# Side-chain changes in a minibinder against MutT

The target was the DNA mismatch repair protein MutT from Bacillales.

Target sequence: MYDWKGASALCMNEGRLLMVLQGKEEEEKRWSVPSGGLEIGETLSECCEREVWEETGYRVNAGKHLYTKWGCEGDISTTIQYYEVQLLGGKATLQDPDGLIHKIEWISFGELNDLPLCFPEDQSILEAYMSKKHNIL

Starting binder sequence: LDADEVARRNRGGSSGNLLMWYIRLNRLKQEMEASGRASPEEIAEVERAQRLIIALFEEFNRRQRAAQ

The two are predicted to dock like this:
């Protein structure tokens, strides 16, 4: 069993969640938060920050770890760490070197329910996170 | 897609792309087995591609442990 590690970013700005639309040109495109696999020489927090930059052009600072998602696919186990990140600057830029990112959007809570997700299990994670931020008085 | 082409397309690419290809291959294998219409050779080629991807992941895991 191989252990794959990665990070996902929960970036809120003015009540909206940063998300990307991805997929190959001939595939049905689906949404996710910025995410990717751990690379040699970095921490998971650094991985999270790097993936946001690469996929969206936004610069962020990774803060609190919020969730761990464990999965298994064939002979690979996956462990994905979700970080709350603070937006520092930048602008939406399609610069993904693999050509898989097609849109970069700030998604409202209401819009999230209608999006086809790359990872359907993330629906509850993202809804819970966004609900917590909207319900803070 | 055959094993060598998958590895070649992902040479120098991100580990997330390799994971996506592995997941697609695993689901394809499950469909082939469930349908019963795939030849043993077709199933073996998918498994070979999965083993090549695992080898790439094993190198990543070794380097991560050494860096800690």
């Amino acid at each position: 069993m191989y252990d794959w590690k990665g990070a996902s970013a929960l970036c809120m700005n003015e009540g909206r969640l940063l998300m990307v639309l991805q997929g190959k040109e001939e595939e049905e495109k689906r949404w996710s938060v910025p995410s990717g696999g751990l690379e040699i020489g970095e921490t998971l927090s650094e991985c999270c920050e790097r993936e946001v930059w690469e996929e969206t052009g936004y610069r962020v600072n990774a803060g609190k770890h919020l969730y761990t998602k464990w999965g298994c696919e064939g002979d690979i186990s996956t462990t994905i760490q979700y970080y709350e990140v603070q937006l520092l600057g930048g602008k939406a830029t399609l610069q993904d070197p693999d050509g898989l990112i097609h849109k970069i959007e700030w998604i409202s809570f209401g819009e999230l329910n209608d999006l086809p997700l790359c990872f359907p299990e993330d629906q509850s994670i993202l809804e819970a996170y966004m609900s917590k931020k909207h319900n803070i008085l | 897609l055959d094993a060598d082409e998958v590895a070649r397309r992902n040479r120098g690419g991100s580990s997330g792309n390799l994971l996506m290809w592995y997941i697609r291959l695993n689901r394809l294998k499950q469909e082939m087995e469930a349908s019963g219409r795939a030849s043993p050779e077709e199933i073996a080629e998918v498994e070979r591609a999965q083993r090549l991807i695992i080898a790439l992941f094993e190198e990543f895991n070794r380097r991560q442990r050494a860096a800690q």

Every gain, loss and neutral effect described here, like every structure, was computed rather than measured.

## 1. R27P and N61I

The pair R27P and N61I was predicted to be harmful relative to the starting design, which remained the incumbent. Binder Arg27 had formed a salt bridge with target Glu73, whereas Asn61 had only grazed the target. The mutant could not be placed reliably, perhaps because proline both removed that charge and disturbed helix 2.

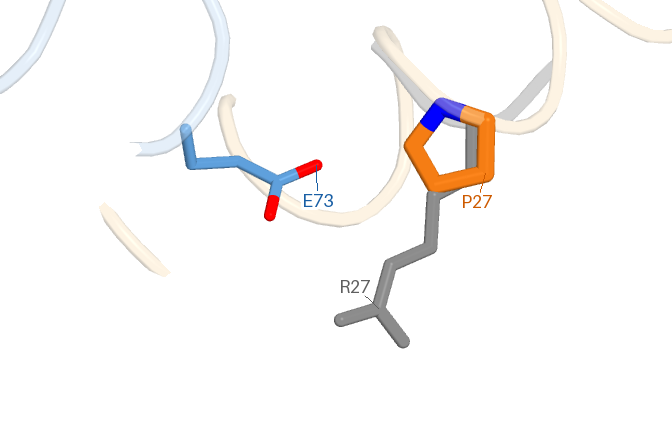
R27P laid onto the earlier pose near target Glu73, with the old side chain gray, the new one orange and the target blue. Throughout, dashed lines are the polar contacts of just the one model drawn; the discussion ignores those that don't recur across predictions.

## 2. R24D and R63M

R24D with R63M was predicted to be harmless, and the incumbent stayed. Binder Arg24 had paired with target Glu27 while lying near the like-charged Lys24; aspartate reversed those relationships, plausibly an even trade. In helix 3, Met63 gained contact with target Ile40, without net benefit to the mutant.

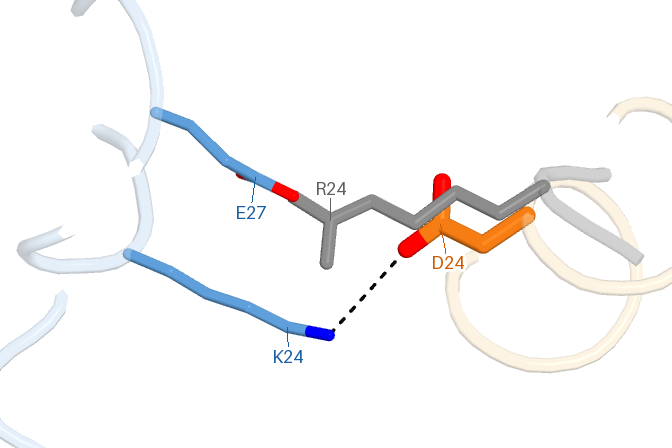
R24D beside target Lys24 and Glu27.

## 3. I54F and F57V

A harmful effect was predicted for I54F with F57V. Both original helix 3 residues had rested against target Tyr2 and Ile76, with Phe57 also reaching target Trp4. No dependable binding mode emerged, suggesting that shape mattered here as well as hydrophobicity.

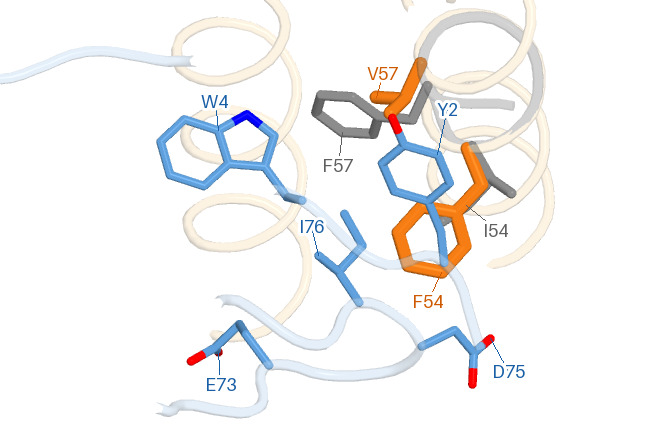
I54F and F57V laid onto the earlier pose near target Tyr2, Trp4 and Ile76.

## 4. M20R, Y22K and F57Y

Together, M20R, Y22K and F57Y were predicted to be harmful, and the mutant's placement was uncertain. Binder Met20 had lacked a steady partner, but Tyr22 had lain against target Glu73, Gly74 and Ile76 and hydrogen-bonded to the Asp75 backbone. Losing that ring was a plausible cause, inseparable from the new charge at 20 and hydroxyl at 57.

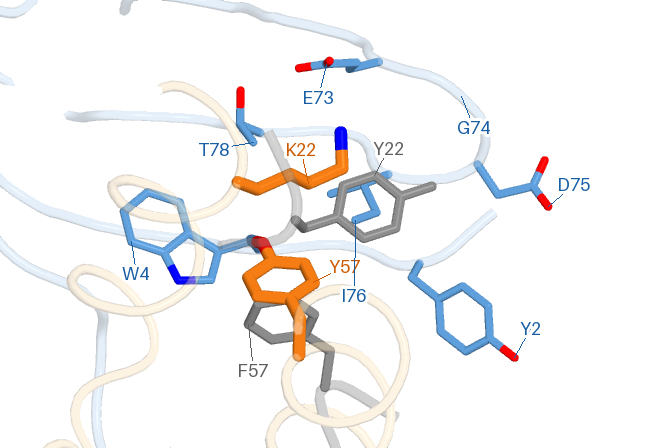
Y22K and F57Y among target Tyr2, Trp4, Glu73, Asp75 and Ile76.

## 5. N17A and W21E

N17A with W21E was predicted to be very helpful, and this mutant became the incumbent. In helix 2, Ala17 nestled against target Asp98 in place of asparagine's hydrogen bond, while binder Ser14 gained hydrogen bonds to that aspartate. Glu21 replaced a tryptophan with no stable contact and formed a salt bridge to target Lys24, albeit near the like-charged Glu27. Neither mutation could be credited alone.

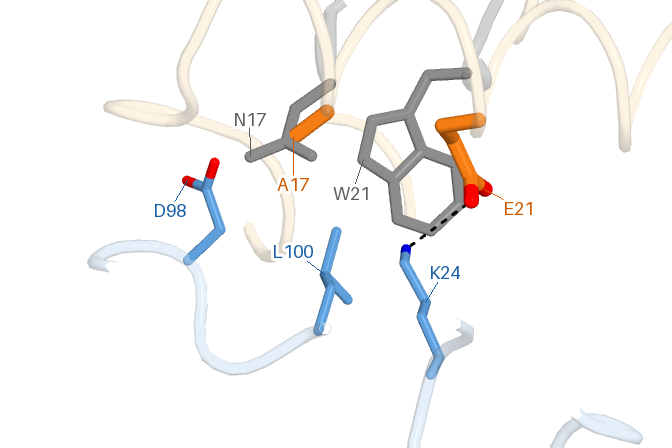
N17A and W21E with target Lys24, Asp98 and Leu100.

## 6. E21R and F57Y

E21R and F57Y were predicted to be severely harmful in combination. Binder Arg21 turned the salt bridge with target Lys24 into a likely repulsion, and Tyr57 retained target Tyr2 and Trp4 but lost Ile76. The binder shifted, giving up hydrogen bonds from its Asn10 to target Lys24 and from its Ser15 backbone to target Trp4.

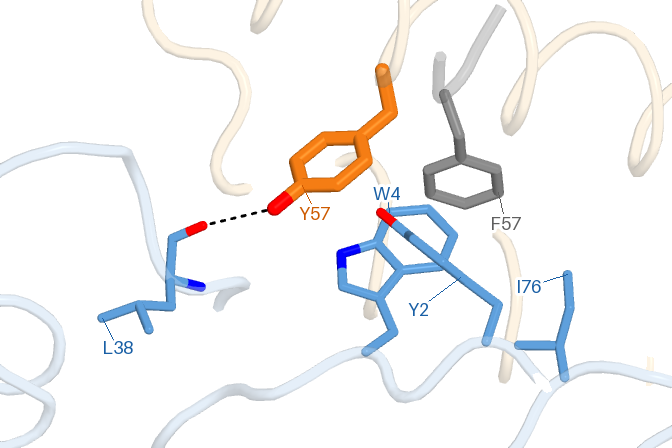
F57Y with target Tyr2, Trp4, Leu38 and Ile76.

## 7. N10Q and N26K

For N10Q with N26K, the predicted effect was strongly harmful. Binder Asn10 and Asn26 had hydrogen-bonded to target Lys24 and Glu73, respectively. Although lysine could in principle pair with glutamate, no credible complex resulted; the longer side chains may have fitted these sites poorly.

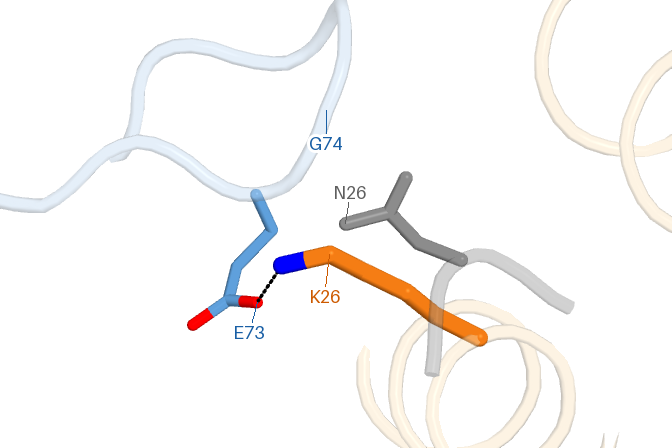
N26K beside target Glu73 and Gly74.

## 8. L19A and E21K

Combining L19A with E21K was predicted to be very harmful. Binder Leu19 had spanned Trp4, Ile76 and Thr78 on the target's strands, whereas alanine reached only Trp4, probably leaving the patch underfilled. Binder Lys21 paired with target Glu27 in place of the bridge to Lys24, which also lost its hydrogen bond with binder Asn10.

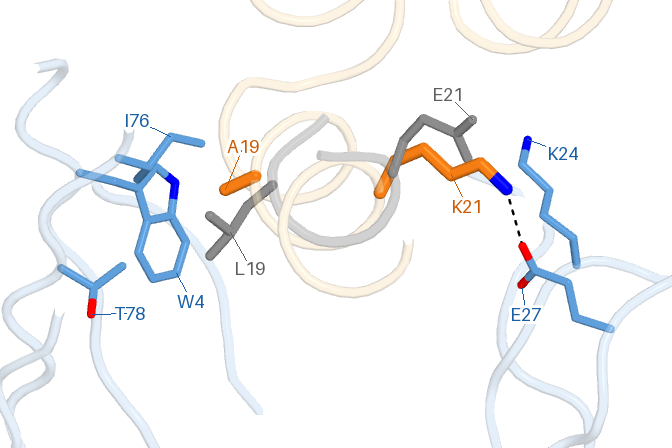
L19A and E21K with target Trp4, Lys24, Glu27, Ile76 and Thr78.

## 9. E21Y and I54L

E21Y plus I54L was predicted to be harmful. Binder Tyr21 leaned on target Lys24 without complementing its charge, and binder Asn10 lost its bond to that lysine. Leu54 met target Tyr2 and Ile76 more fully than the incumbent's isoleucine had, so the cost may have arisen around Lys24.

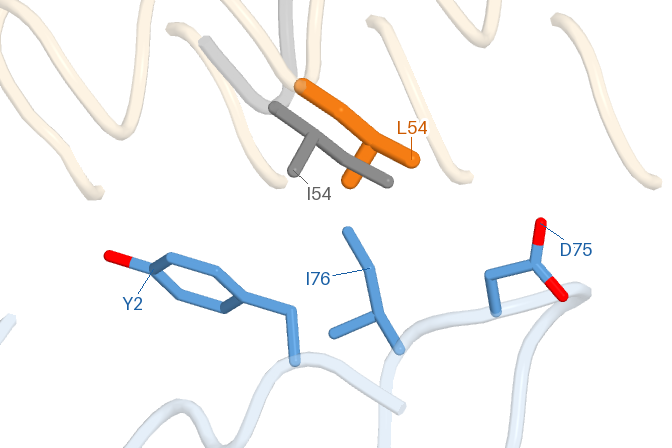
I54L with target Tyr2, Asp75 and Ile76.

## 10. E21Y and Q64R

A large harmful effect was predicted when E21Y accompanied Q64R. Binder Arg64 kept glutamine's contacts with target Glu39 and Ile40, while Tyr21 found no lasting partner. Binder Asn10, Ser15 and Ala17 all lost interactions, which may have mattered, though the local contacts did not explain those losses.

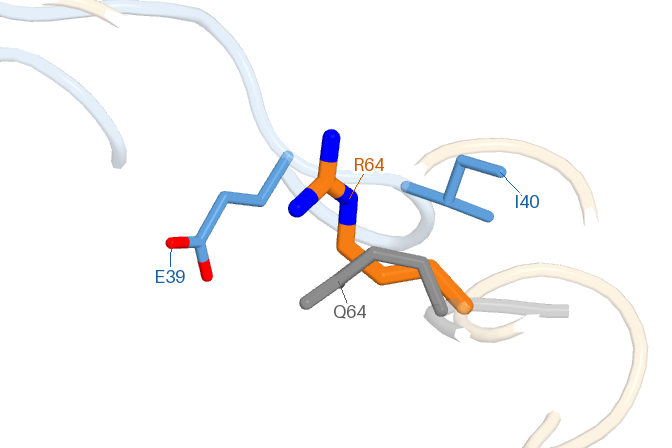
Q64R beside target Glu39 and Ile40.

## 11. S14K, E21A and F57L

The set S14K, E21A and F57L was predicted to be helpful and was carried into a new incumbent. In the binder's loop, Lys14 traded hydrogen bonds to target Asp98 for salt bridges with Glu39 and Glu54, near the target's like-charged Arg50. Binder Leu57 retained only target Tyr2, and Ala21 had no steady contact, so the salt bridge from position 21 was dispensable in this combination. New contacts from binder Arg24 to the target's Glu28 backbone and from binder Ile54 to Tyr2 may have compensated.

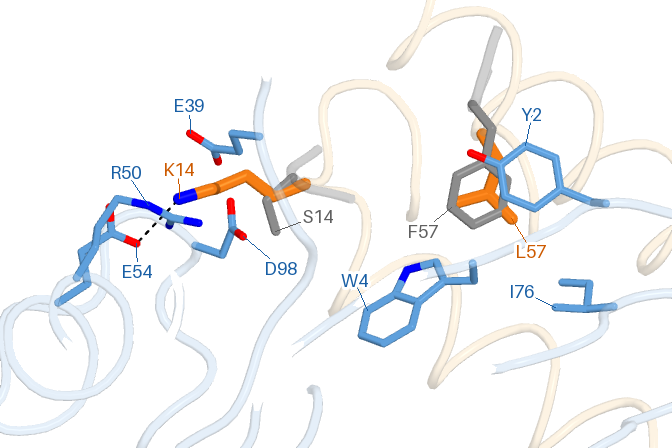
S14K and F57L with target Tyr2, Trp4, Glu39, Arg50, Glu54 and Asp98.

## 12. Y22R, R27N and R65A

Y22R, R27N and R65A were jointly predicted to be very harmful, leaving no trustworthy pose. They removed the binder's Tyr22 ring, the Arg27 side chain that had reached target Glu73 and the Cys118 backbone, and the Arg65 side chain beside target Ile40. Any of these losses could have contributed.

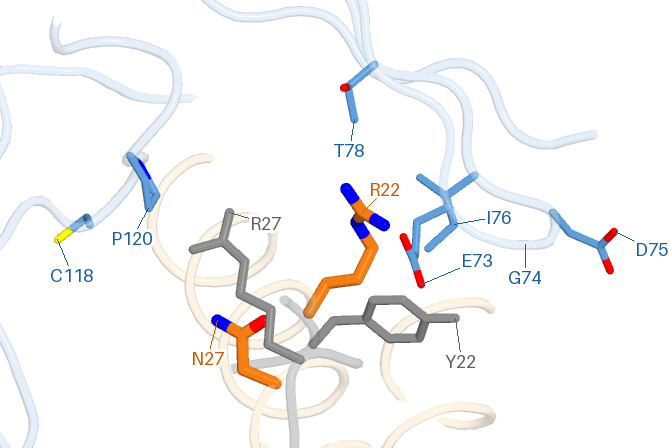
Y22R and R27N with target Glu73, Asp75, Ile76 and Cys118.

## 13. Y22R, N26R and E58W

The predicted effect of Y22R, N26R and E58W was severely harmful. Binder Tyr22 and Asn26 had both engaged target Glu73, and binder Glu58 had adjoined target Tyr2. The mutant had no well-defined placement, hinting that positive charge near Glu73 could not substitute for the original fit, although the bulky tryptophan might also have interfered.

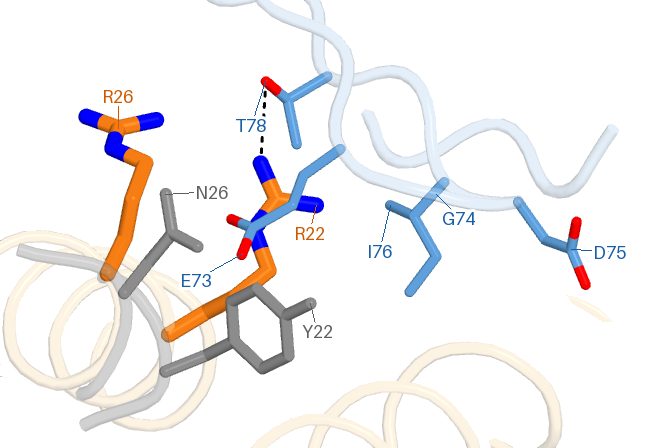
Y22R and N26R with target Glu73, Gly74, Asp75 and Ile76.

## 14. K14S and N61D

K14S with N61D was predicted to be helpful, and the mutant replaced the incumbent. The restored binder Ser14 gave up lysine's salt bridges, avoided the like charge of target Arg50 and regained hydrogen bonds to target Asp98. Binder Asp61 kept asparagine's hydrogen bond to target Tyr2 and added packing against it. A carboxylate may have been the better acceptor, but either mutation could have supplied the gain.

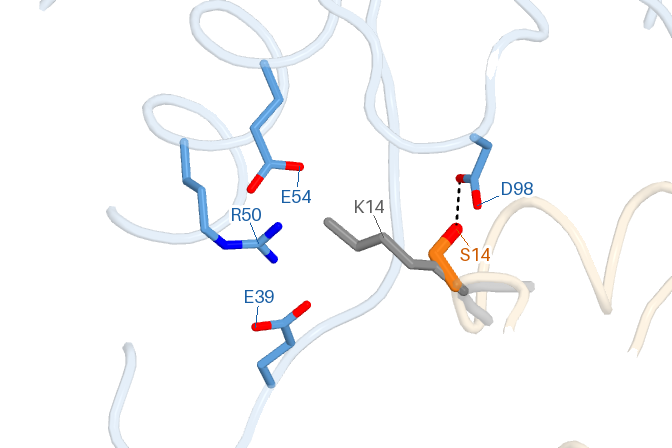
K14S with target Glu39, Arg50, Glu54 and Asp98.

## 15. E58A and R65Q

E58A and R65Q were predicted to be neutral together and were not retained. Binder Ala58 scarcely reached target Tyr2, against which glutamate had rested, while Gln65 preserved the contact with target Ile40. Neither original charge appeared essential.

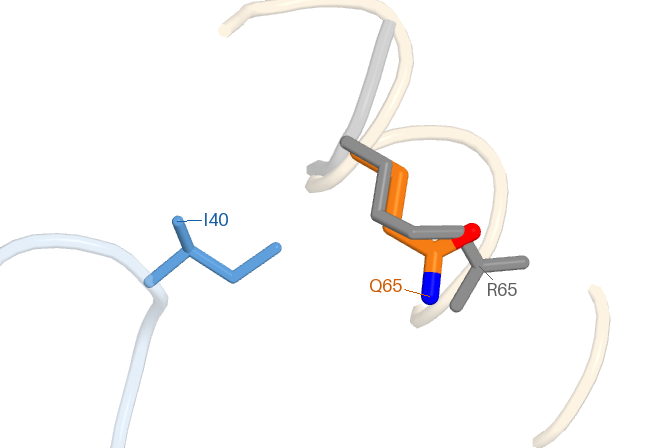
R65Q beside target Ile40.

## 16. R9K and L19E

R9K with L19E was predicted to be highly harmful, and no reliable complex was obtained. Binder Arg9 had formed a salt bridge with target Glu26, and lysine conserved its charge. The likelier cause was binder Glu19, since burying a carboxylate against target Trp4, Ile76 and Thr78 would carry a desolvation cost.

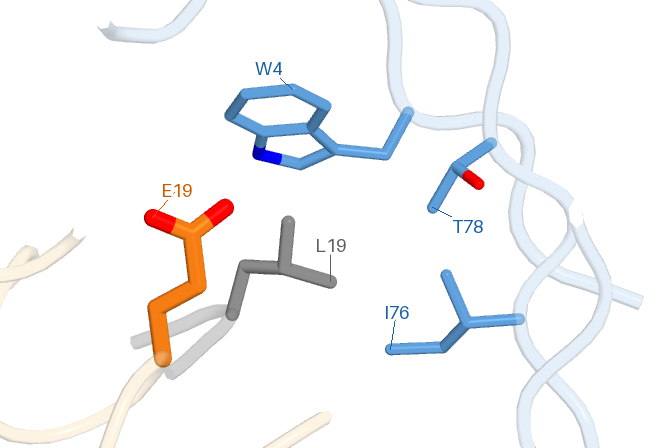
L19E laid onto the earlier pose near target Trp4, Ile76 and Thr78.

## What the predictions favored

Mutant 14 was the best design overall, predicted to be far better than the start, from which it differed by N17A, W21A, F57L and N61D.

Final binder sequence: LDADEVARRNRGGSSGALLMAYIRLNRLKQEMEASGRASPEEIAEVERAQRLIIALLEEFDRRQRAAQ

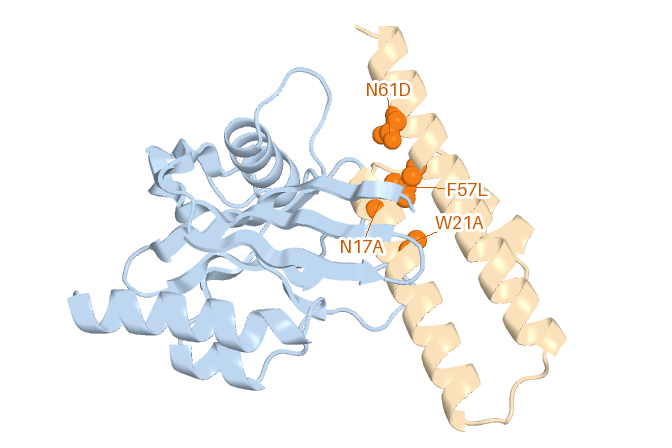
The final complex, with the target pale blue, the binder pale orange and side chains differing from the start as orange spheres.

Because mutations came in groups, preferences at single positions remained inferences. In binder helix 2, the predictions favored a substantial hydrophobic residue, Leu19, against target Trp4, Ile76 and Thr78, and aromatic Tyr22 beside target Glu73 and Ile76. Binder Asn26 supplied a short hydrogen-bonding partner for Glu73, and Arg27 the reach to the target's Cys118 backbone. Target Asp98 was best matched by small binder residues, Ser14 and Ala17, and target Lys24 by polar Asn10. In helix 3, aliphatic Ile54 and Leu57 and hydrogen-bonding Asp61 were favored around target Tyr2, while positions 58 and 65 tolerated change.

Binder position 21 accommodated alanine or glutamate, whereas designs with basic or aromatic residues there fared worse. The predictions also disfavored combinations that shrank or charged Leu19, replaced Tyr22 or Asn26 with a basic residue, put proline in helix 2, or placed valine or tyrosine at 57.